# Substitutions in a minibinder against a Myxococcota inorganic diphosphatase

The starting design is a 63-residue helical minibinder that lays its second and third helices against an inorganic diphosphatase from Myxococcota.

Target: MDRRVEVVVEVPRFSPVKRGPSGAVEFISPLPAPFNYGSIPGTLAEDGEPRDVLLLGPRLPRGARGSGLVLGVVRFLDAGVPDPKVIAGERLGAFDRAQLEAFFHVYALAKRLAGRRPTRYEGFVAARDFAHIDALRL

Starting design: RSPEERKRRRAERLAAGLDTDPPEAYEYYDRADAKIRAMPPKTDEDRAIRERVLRLIDEYESR

This is the structural model for those sequences.
């Protein structure tokens, strides 16, 4: 079953700057995210915040709402804590997948050098293989 | 593989009618290559991550 989600954009595609709720800079990414980075409103991730998502497609400004089909999940570990990222959009090509993998490896190394360990990219699970989709609580 | 060699291979694939990927995908890989090389690894796992990124870029461009 295909699932479409709404995304509130927090970091526009190719922007290196992530801002907190107050608008203050939280960090500056060494490699900008290749797609819009945001969250799915009304969802609850393990940390009590809405589920993180990357939305494929053209850049959207911070605060904008977009939508897309759930295409898969990036498995990511941040300082020992699972931090899965939903990948949403209309289509996921081979170069999109490679961009995501490259981004998350660089992102992980940056966090590791800042003292956050263990932190790593742990793979991608396509939507058709969602035996565990209920665990995402979308 | 050097940035200059990657650019040459892209041009060869395009001239042969084999490359359908957009230019921004290749630009992103050039940026990823430069960034990962500029980040000094501290541990063996850090070095493995760096090598994985470099291998990923090379594998994609070898298709």
């Amino acid at each position: 079953m295909d699932r479409r989600v709404e995304v509130v954009v927090e970091v526009p595609r190719f922007s290196p700057v992530k801002r907190g709720p107050s608008g203050a800079v939280e960090f500056i990414s060494p490699l900008p995210a290749p797609f819009n980075y945001g969250s799915i409103p009304g969802t609850l991730a393990e940390d009590g915040e809405p589920r993180d998502v990357l939305l494929l497609g053209p850049r959207l400004p911070r605060g904008a709402r977009g939508s897309g089909l759930v295409l898969g999940v990036v498995r990511f570990l941040d300082a020992g804590v699972p931090d899965p990222k939903v990948i949403a959009g209309e289509r996921l090509g081979a170069f999109d997948r490679a961009q995501l993998e490259a981004f998350f490896h660089v992102y992980a190394l940056a966090k590791r050098l800042a003292g956050r360990r263990p932190t790593r990219y742990e793979g991608f699970v396509a939507a058709r293989d969602f035996a565990h989709i209920d665990a995402l609580r979308l | 593989r050097s940035p200059e060699e990657r650019k040459r291979r892209r041009a060869e694939r395009l001239a042969a009618g084999l490359d359908t990927d957009p230019p921004e995908a290749y630009e992103y890989y050039d940026r990823a290559d430069a960034k990962i090389r500029a980040m000094p690894p501290k541990t063996d796992e850090d070095r493995a991550i760096r090598e994985r990124v470099l291998r990923l870029i090379d594998e994609y461009e070898s298709r």

Binder helix 2 runs along the target's Pro30–Pro34 loop, while helix 3 follows the target's helical stretch from Phe95 to Leu113, forming salt bridges with Glu101, Arg112 and nearby Arg117. All structures and effects come from comparing computed models, and none is measured. Each mutant is made from, and judged against, the best design so far, called the reference. Substituted residues always belong to the binder.

## Tyr29 to histidine

With histidine in place of Tyr29, predicted affinity decreases. The helix 2 tyrosine only grazes target Phe95, Ala98 and Gln99, and the mutant cannot be placed reliably. A smaller, more polar ring may suit this largely nonpolar patch less well.

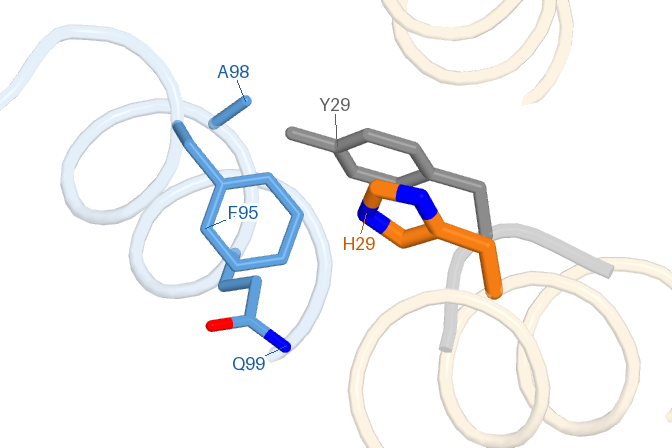
Histidine in place of Tyr29 near Phe95, Ala98 and Gln99, with the old side chain gray, the new one orange and target residues blue. Each close-up shows one of several predicted models, with close polar atoms joined by dashes; the text counts only contacts that most of the models share.

## Arg52 to histidine

Histidine in place of Arg52 is predicted to impair binding. From helix 3, the arginine forms a salt bridge with target Glu101 and rests on His105. The mutant's position is uncertain, but a short, mostly neutral histidine probably cannot keep that bridge.

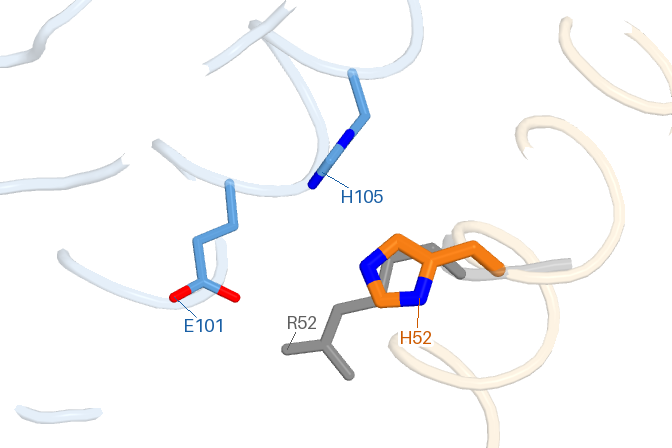
Histidine in place of Arg52, beside target Glu101 and His105.

## Tyr29 to phenylalanine, Ala32 to glycine, Leu56 to phenylalanine

Phenylalanine in place of both Tyr29 and Leu56, with glycine in place of Ala32, sends computed binding sharply down. In the reference, Ala32 touches target Leu31 and Leu56 lies against target Glu101. Glycine could loosen helix 2, but no dependable model emerges and the three effects cannot be separated.

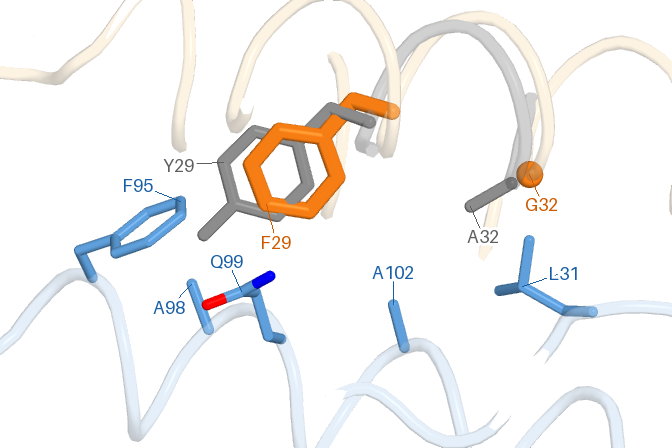
Phenylalanine at 29 and glycine at 32, with target Leu31, Phe95, Ala98, Gln99 and Ala102.

## Leu56 to tyrosine

Predicted affinity is much lower with tyrosine in place of Leu56. The leucine's contact with target Glu101 gives way to no clear binding arrangement. This helix 3 site may lack room for an aromatic ring.

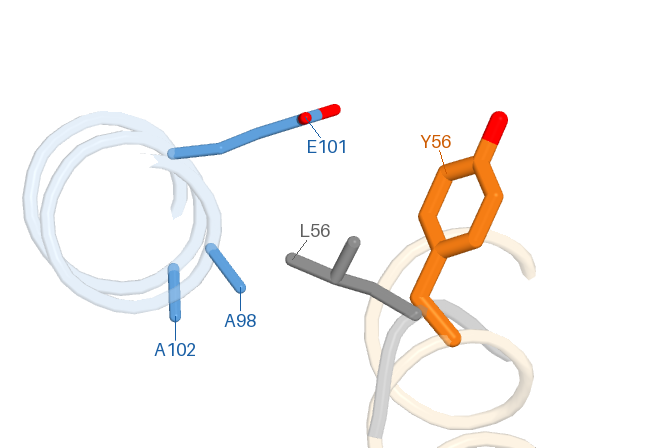
Tyrosine in place of Leu56, overlaid on the earlier pose near target Ala98, Glu101 and Ala102.

## Asp46 to tyrosine

Tyrosine in place of Asp46 is predicted to impair binding severely. Early in helix 3, the aspartate touches target Leu109 and pairs with both Arg112 and Arg117. Tyrosine removes the charge and adds bulk, either of which could explain why the mutant finds no convincing fit.

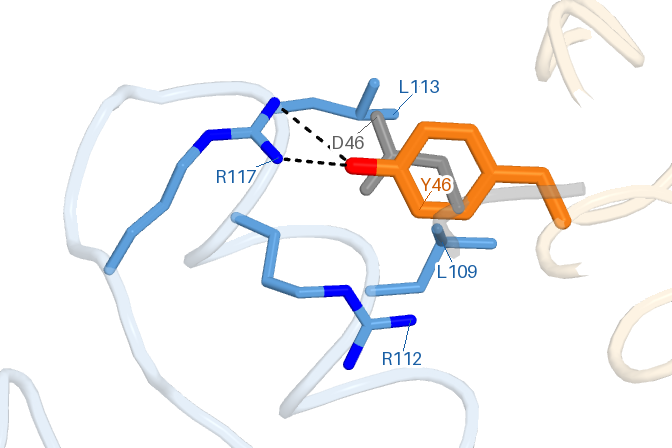
Tyrosine in place of Asp46, among target Leu109, Arg112, Leu113 and Arg117.

## Ile49 to threonine

With threonine in place of Ile49, predicted affinity increases. The helix 3 isoleucine leans on target His105 and Arg112. Threonine keeps the His105 contact and hydrogen-bonds to Arg112, while binder Thr43 loses its own bond to that arginine. A small branched side chain with a hydroxyl seems better matched to these polar neighbors. This mutant becomes the reference.

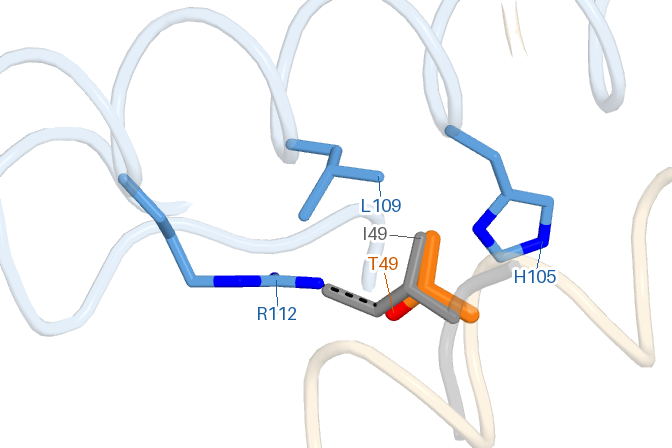
Threonine in place of Ile49, with target His105, Leu109 and Arg112.

## Asp46 to glutamate

Glutamate in place of Asp46 makes computed binding go down steeply, and the model no longer settles on a position. Because the charge is retained, the salt bridges to target Arg112 and Arg117 probably depend on aspartate's short reach as well.

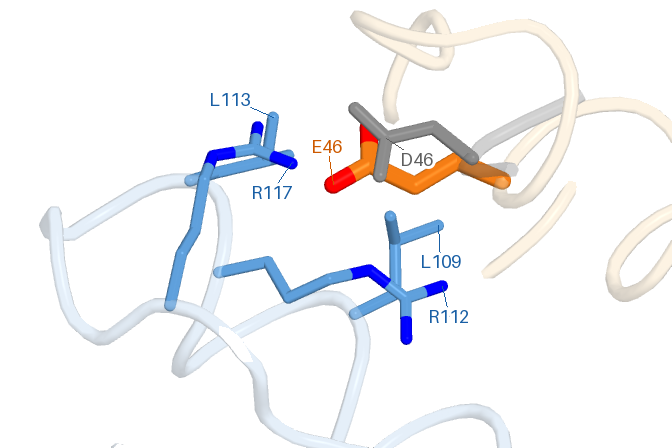
Glutamate in place of Asp46, overlaid on the earlier pose by target Leu109, Arg112, Leu113 and Arg117.

## Val53 to glutamine

Predicted affinity decreases greatly with glutamine in place of Val53. The valine, midway along helix 3, nestles against target His105 and Val106. The mutant yields no trustworthy complex, perhaps because a longer, polar side chain fits this snug site poorly.

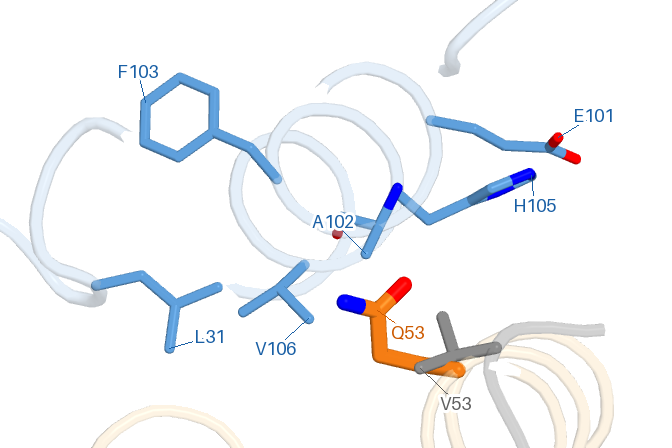
Glutamine in place of Val53, with nearby target residues including His105 and Val106.

## Tyr29 to phenylalanine

Phenylalanine in place of Tyr29, now alone, is predicted to improve binding. Where tyrosine in the current reference contacts target Phe95, phenylalanine also meets Ala98 and Gln99. Binder Glu24 and Val53 lose contact with target Phe14 and Val106, respectively. Together with the histidine result, this suggests a preference for a nonpolar ring, and implicates positions 32 or 56 in the earlier triple mutant's decline. Phe29 joins Thr49 in the reference.

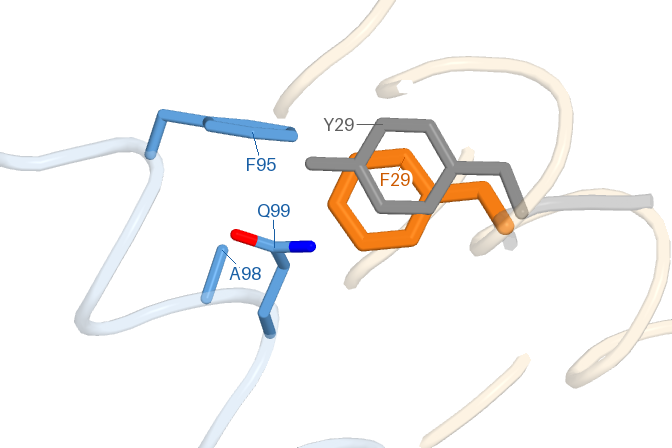
Phenylalanine in place of Tyr29, against target Phe95, Ala98 and Gln99.

## Asp21 to tyrosine, Ala32 to methionine, Thr49 to glutamine

With tyrosine in place of Asp21, methionine in place of Ala32 and glutamine in place of Thr49, predicted affinity is far lower. Loop residue Asp21 only brushes target Phe95, whereas Ala32 sits against target Leu31 and Thr49 bonds to Arg112. Crowding at the latter sites is plausible, but the mutant's placement is unresolved and no substitution can be singled out.

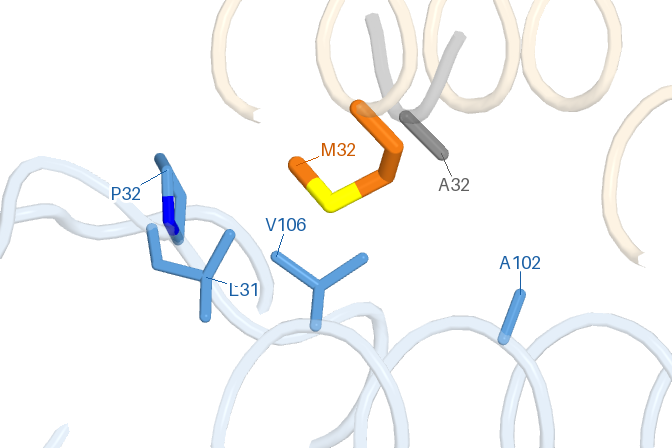
Methionine in place of Ala32, near target Leu31, Pro32, Ala102 and Val106.

## Ile36 to leucine, Asp46 to phenylalanine, Leu56 to aspartate

Leucine in place of Ile36, phenylalanine in place of Asp46 and aspartate in place of Leu56 are together predicted to impair binding heavily. No reliable complex is obtained. The mutant reshapes the side chain that meets target Val106 and Leu109, removes the charge facing Arg112 and Arg117, and puts an acid beside Glu101. Any of these could contribute.

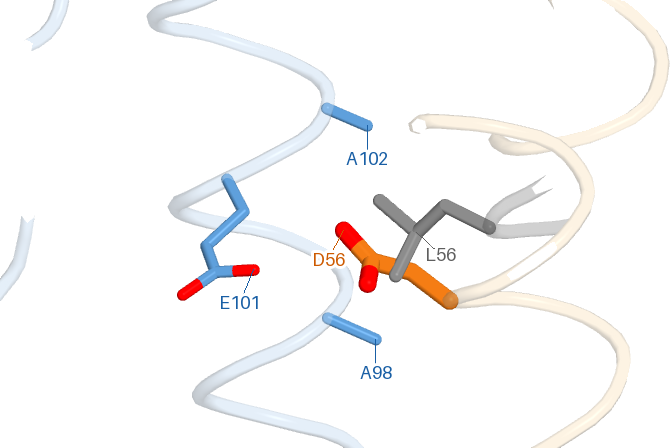
Aspartate in place of Leu56, near target Ala98, Glu101 and Ala102.

## Pro22 to asparagine

Asparagine in place of Pro22 leaves predicted affinity essentially unchanged. The loop proline has no lasting target contact, and although asparagine reaches target Phe95, this apparently adds little. The reference keeps proline.

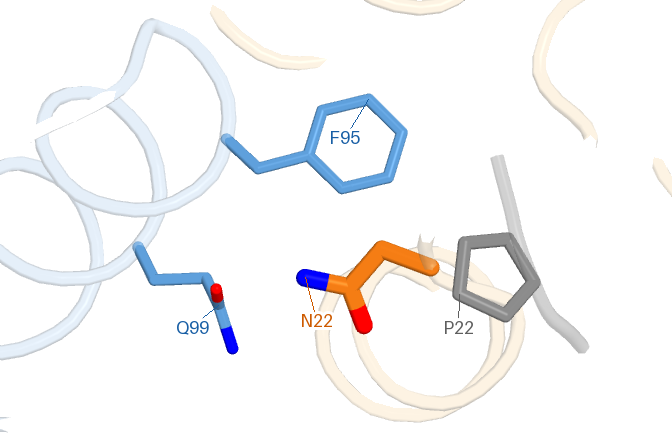
Asparagine in place of Pro22, near target Phe95 and Gln99.

## Thr20 to histidine

Computed binding holds level with histidine in place of Thr20. Neither side chain consistently reaches the target from this loop, and the substitution is not retained.

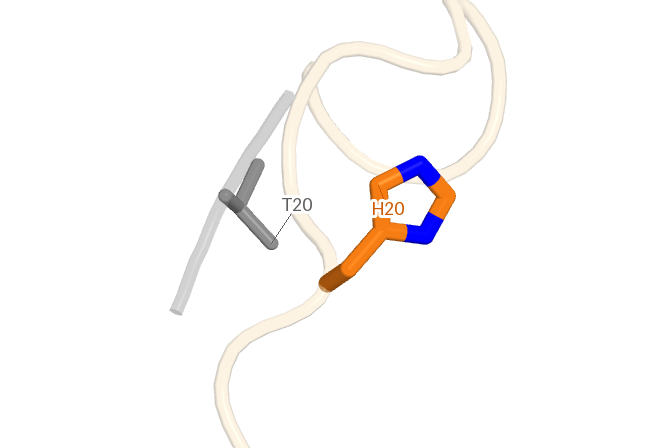
Histidine in place of Thr20, with the old binder overlaid on the new pose and no target residue close enough to draw.

## Glu27 to alanine, Lys35 to valine, Tyr60 to phenylalanine

With alanine in place of Glu27, valine in place of Lys35 and phenylalanine in place of Tyr60, computed binding goes up. Position 27 stays clear of the target, and valine preserves the lysine's contact with target Pro30. On helix 3, Phe60 extends the tyrosine's contact with target Phe95 to Ala94 and Ala98. Broader nonpolar packing may help, although no substitution is tested alone. All three enter the reference.

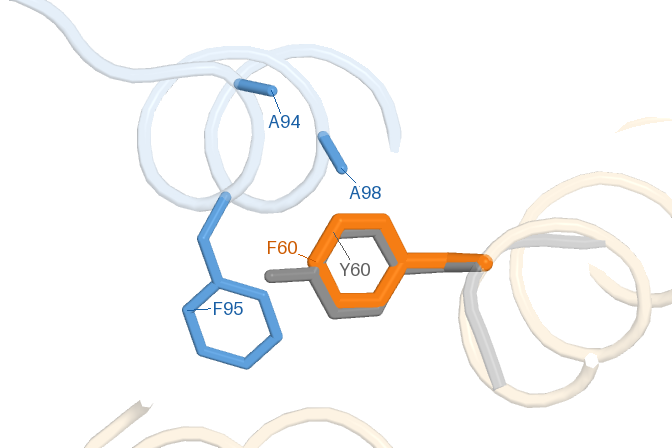
Phenylalanine in place of Tyr60, against target Ala94, Phe95 and Ala98.

## Leu14 to lysine, Pro22 to asparagine, Met39 to leucine

Lysine in place of Leu14, asparagine in place of Pro22 and leucine in place of Met39 leave predicted affinity about the same. Position 14 remains outside the interface, Asn22 again touches target Phe95, and Leu39 keeps target Leu109 and Leu113 but loses Ala110. Elsewhere, binder Glu24 gains a salt bridge to target Arg13, and binder Ala25 and Tyr28 reach target Gln99 and Phe103, respectively, while Asp21 leaves Phe95. These shifts may offset one another, and the reference stands.

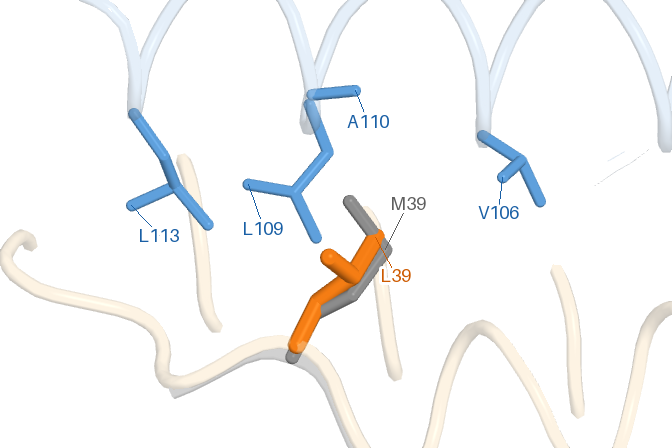
Leucine in place of Met39, with target Val106, Leu109, Ala110 and Leu113.

## Val53 to alanine

Predicted affinity is lower with alanine in place of Val53. Alanine still touches target His105, but binder Ile36 loses target Leu109 and binder Arg52 loses its bridge to Glu101. Valine may therefore fill a space that alanine leaves slack and glutamine overcrowds.

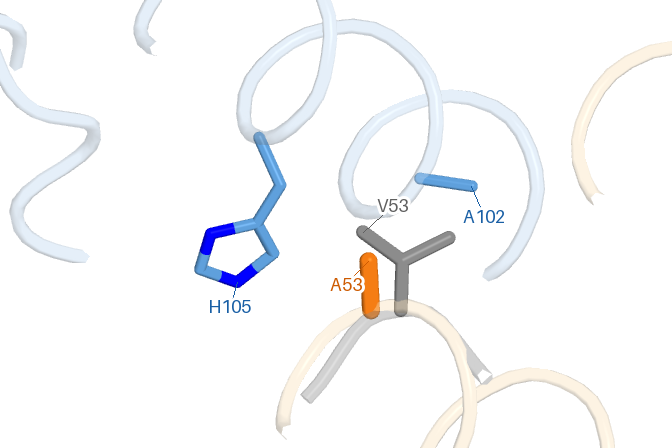
Alanine in place of Val53, beside target Ala102 and His105.

## Tyr28 to phenylalanine, Thr49 to aspartate, Phe60 to tyrosine

With phenylalanine in place of Tyr28, aspartate in place of Thr49 and tyrosine in place of Phe60, predicted affinity decreases. On helix 2, Phe28 keeps the ring's packing and adds target Phe103, but forfeits the hydrogen bond to the target's Pro32 backbone. Asp49 hydrogen-bonds to target His105 and forms a salt bridge with Arg112, while Tyr60 loses target Phe95. Binder Glu24 and Val53 regain target Phe14 and Val106. The losses may outweigh these gains, though their individual shares are unknown.

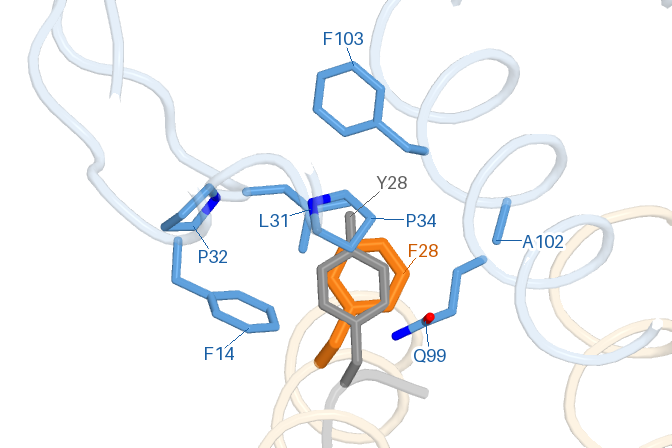
Phenylalanine in place of Tyr28, with nearby target residues including Phe14, Leu31, Pro32, Pro34 and Phe103.

## What the target asks of a binder

The best design carries Ala27, Phe29, Val35, Thr49 and Phe60. Its interface is modelled with confidence, and its predicted affinity is much higher than the starting design's.

Final design: RSPEERKRRRAERLAAGLDTDPPEAYAYFDRADAVIRAMPPKTDEDRATRERVLRLIDEFESR

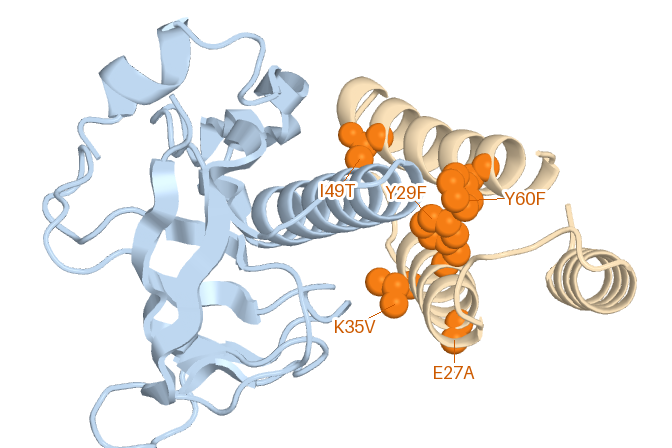
The final complex, with the target pale blue, the binder pale orange and side chains that differ from the start as orange spheres.

The predictions favor nonpolar rings around target Phe95 and Ala98, at binder position 29 and, less certainly, 60. Binder Tyr28 covers target Phe14, Leu31 and Pro34 while bonding to the Pro32 backbone, and binder Ile36 and Met39 cover the hydrophobic stretch from Val106 to Leu113. Between these patches, the models prefer compact binder residues: valine at 53, leucine at 56 and possibly alanine at 32.

The target's charged residues are best met by aspartate at 46 facing Arg112 and Arg117, threonine at 49 bonding to Arg112, and arginine at 52 pairing with Glu101. The loop substitutions at 20 and 22 matter little. The predictions argue against histidine at 29 or 52, tyrosine at 56, a longer or smaller side chain at 53, and replacing Asp46, even with glutamate.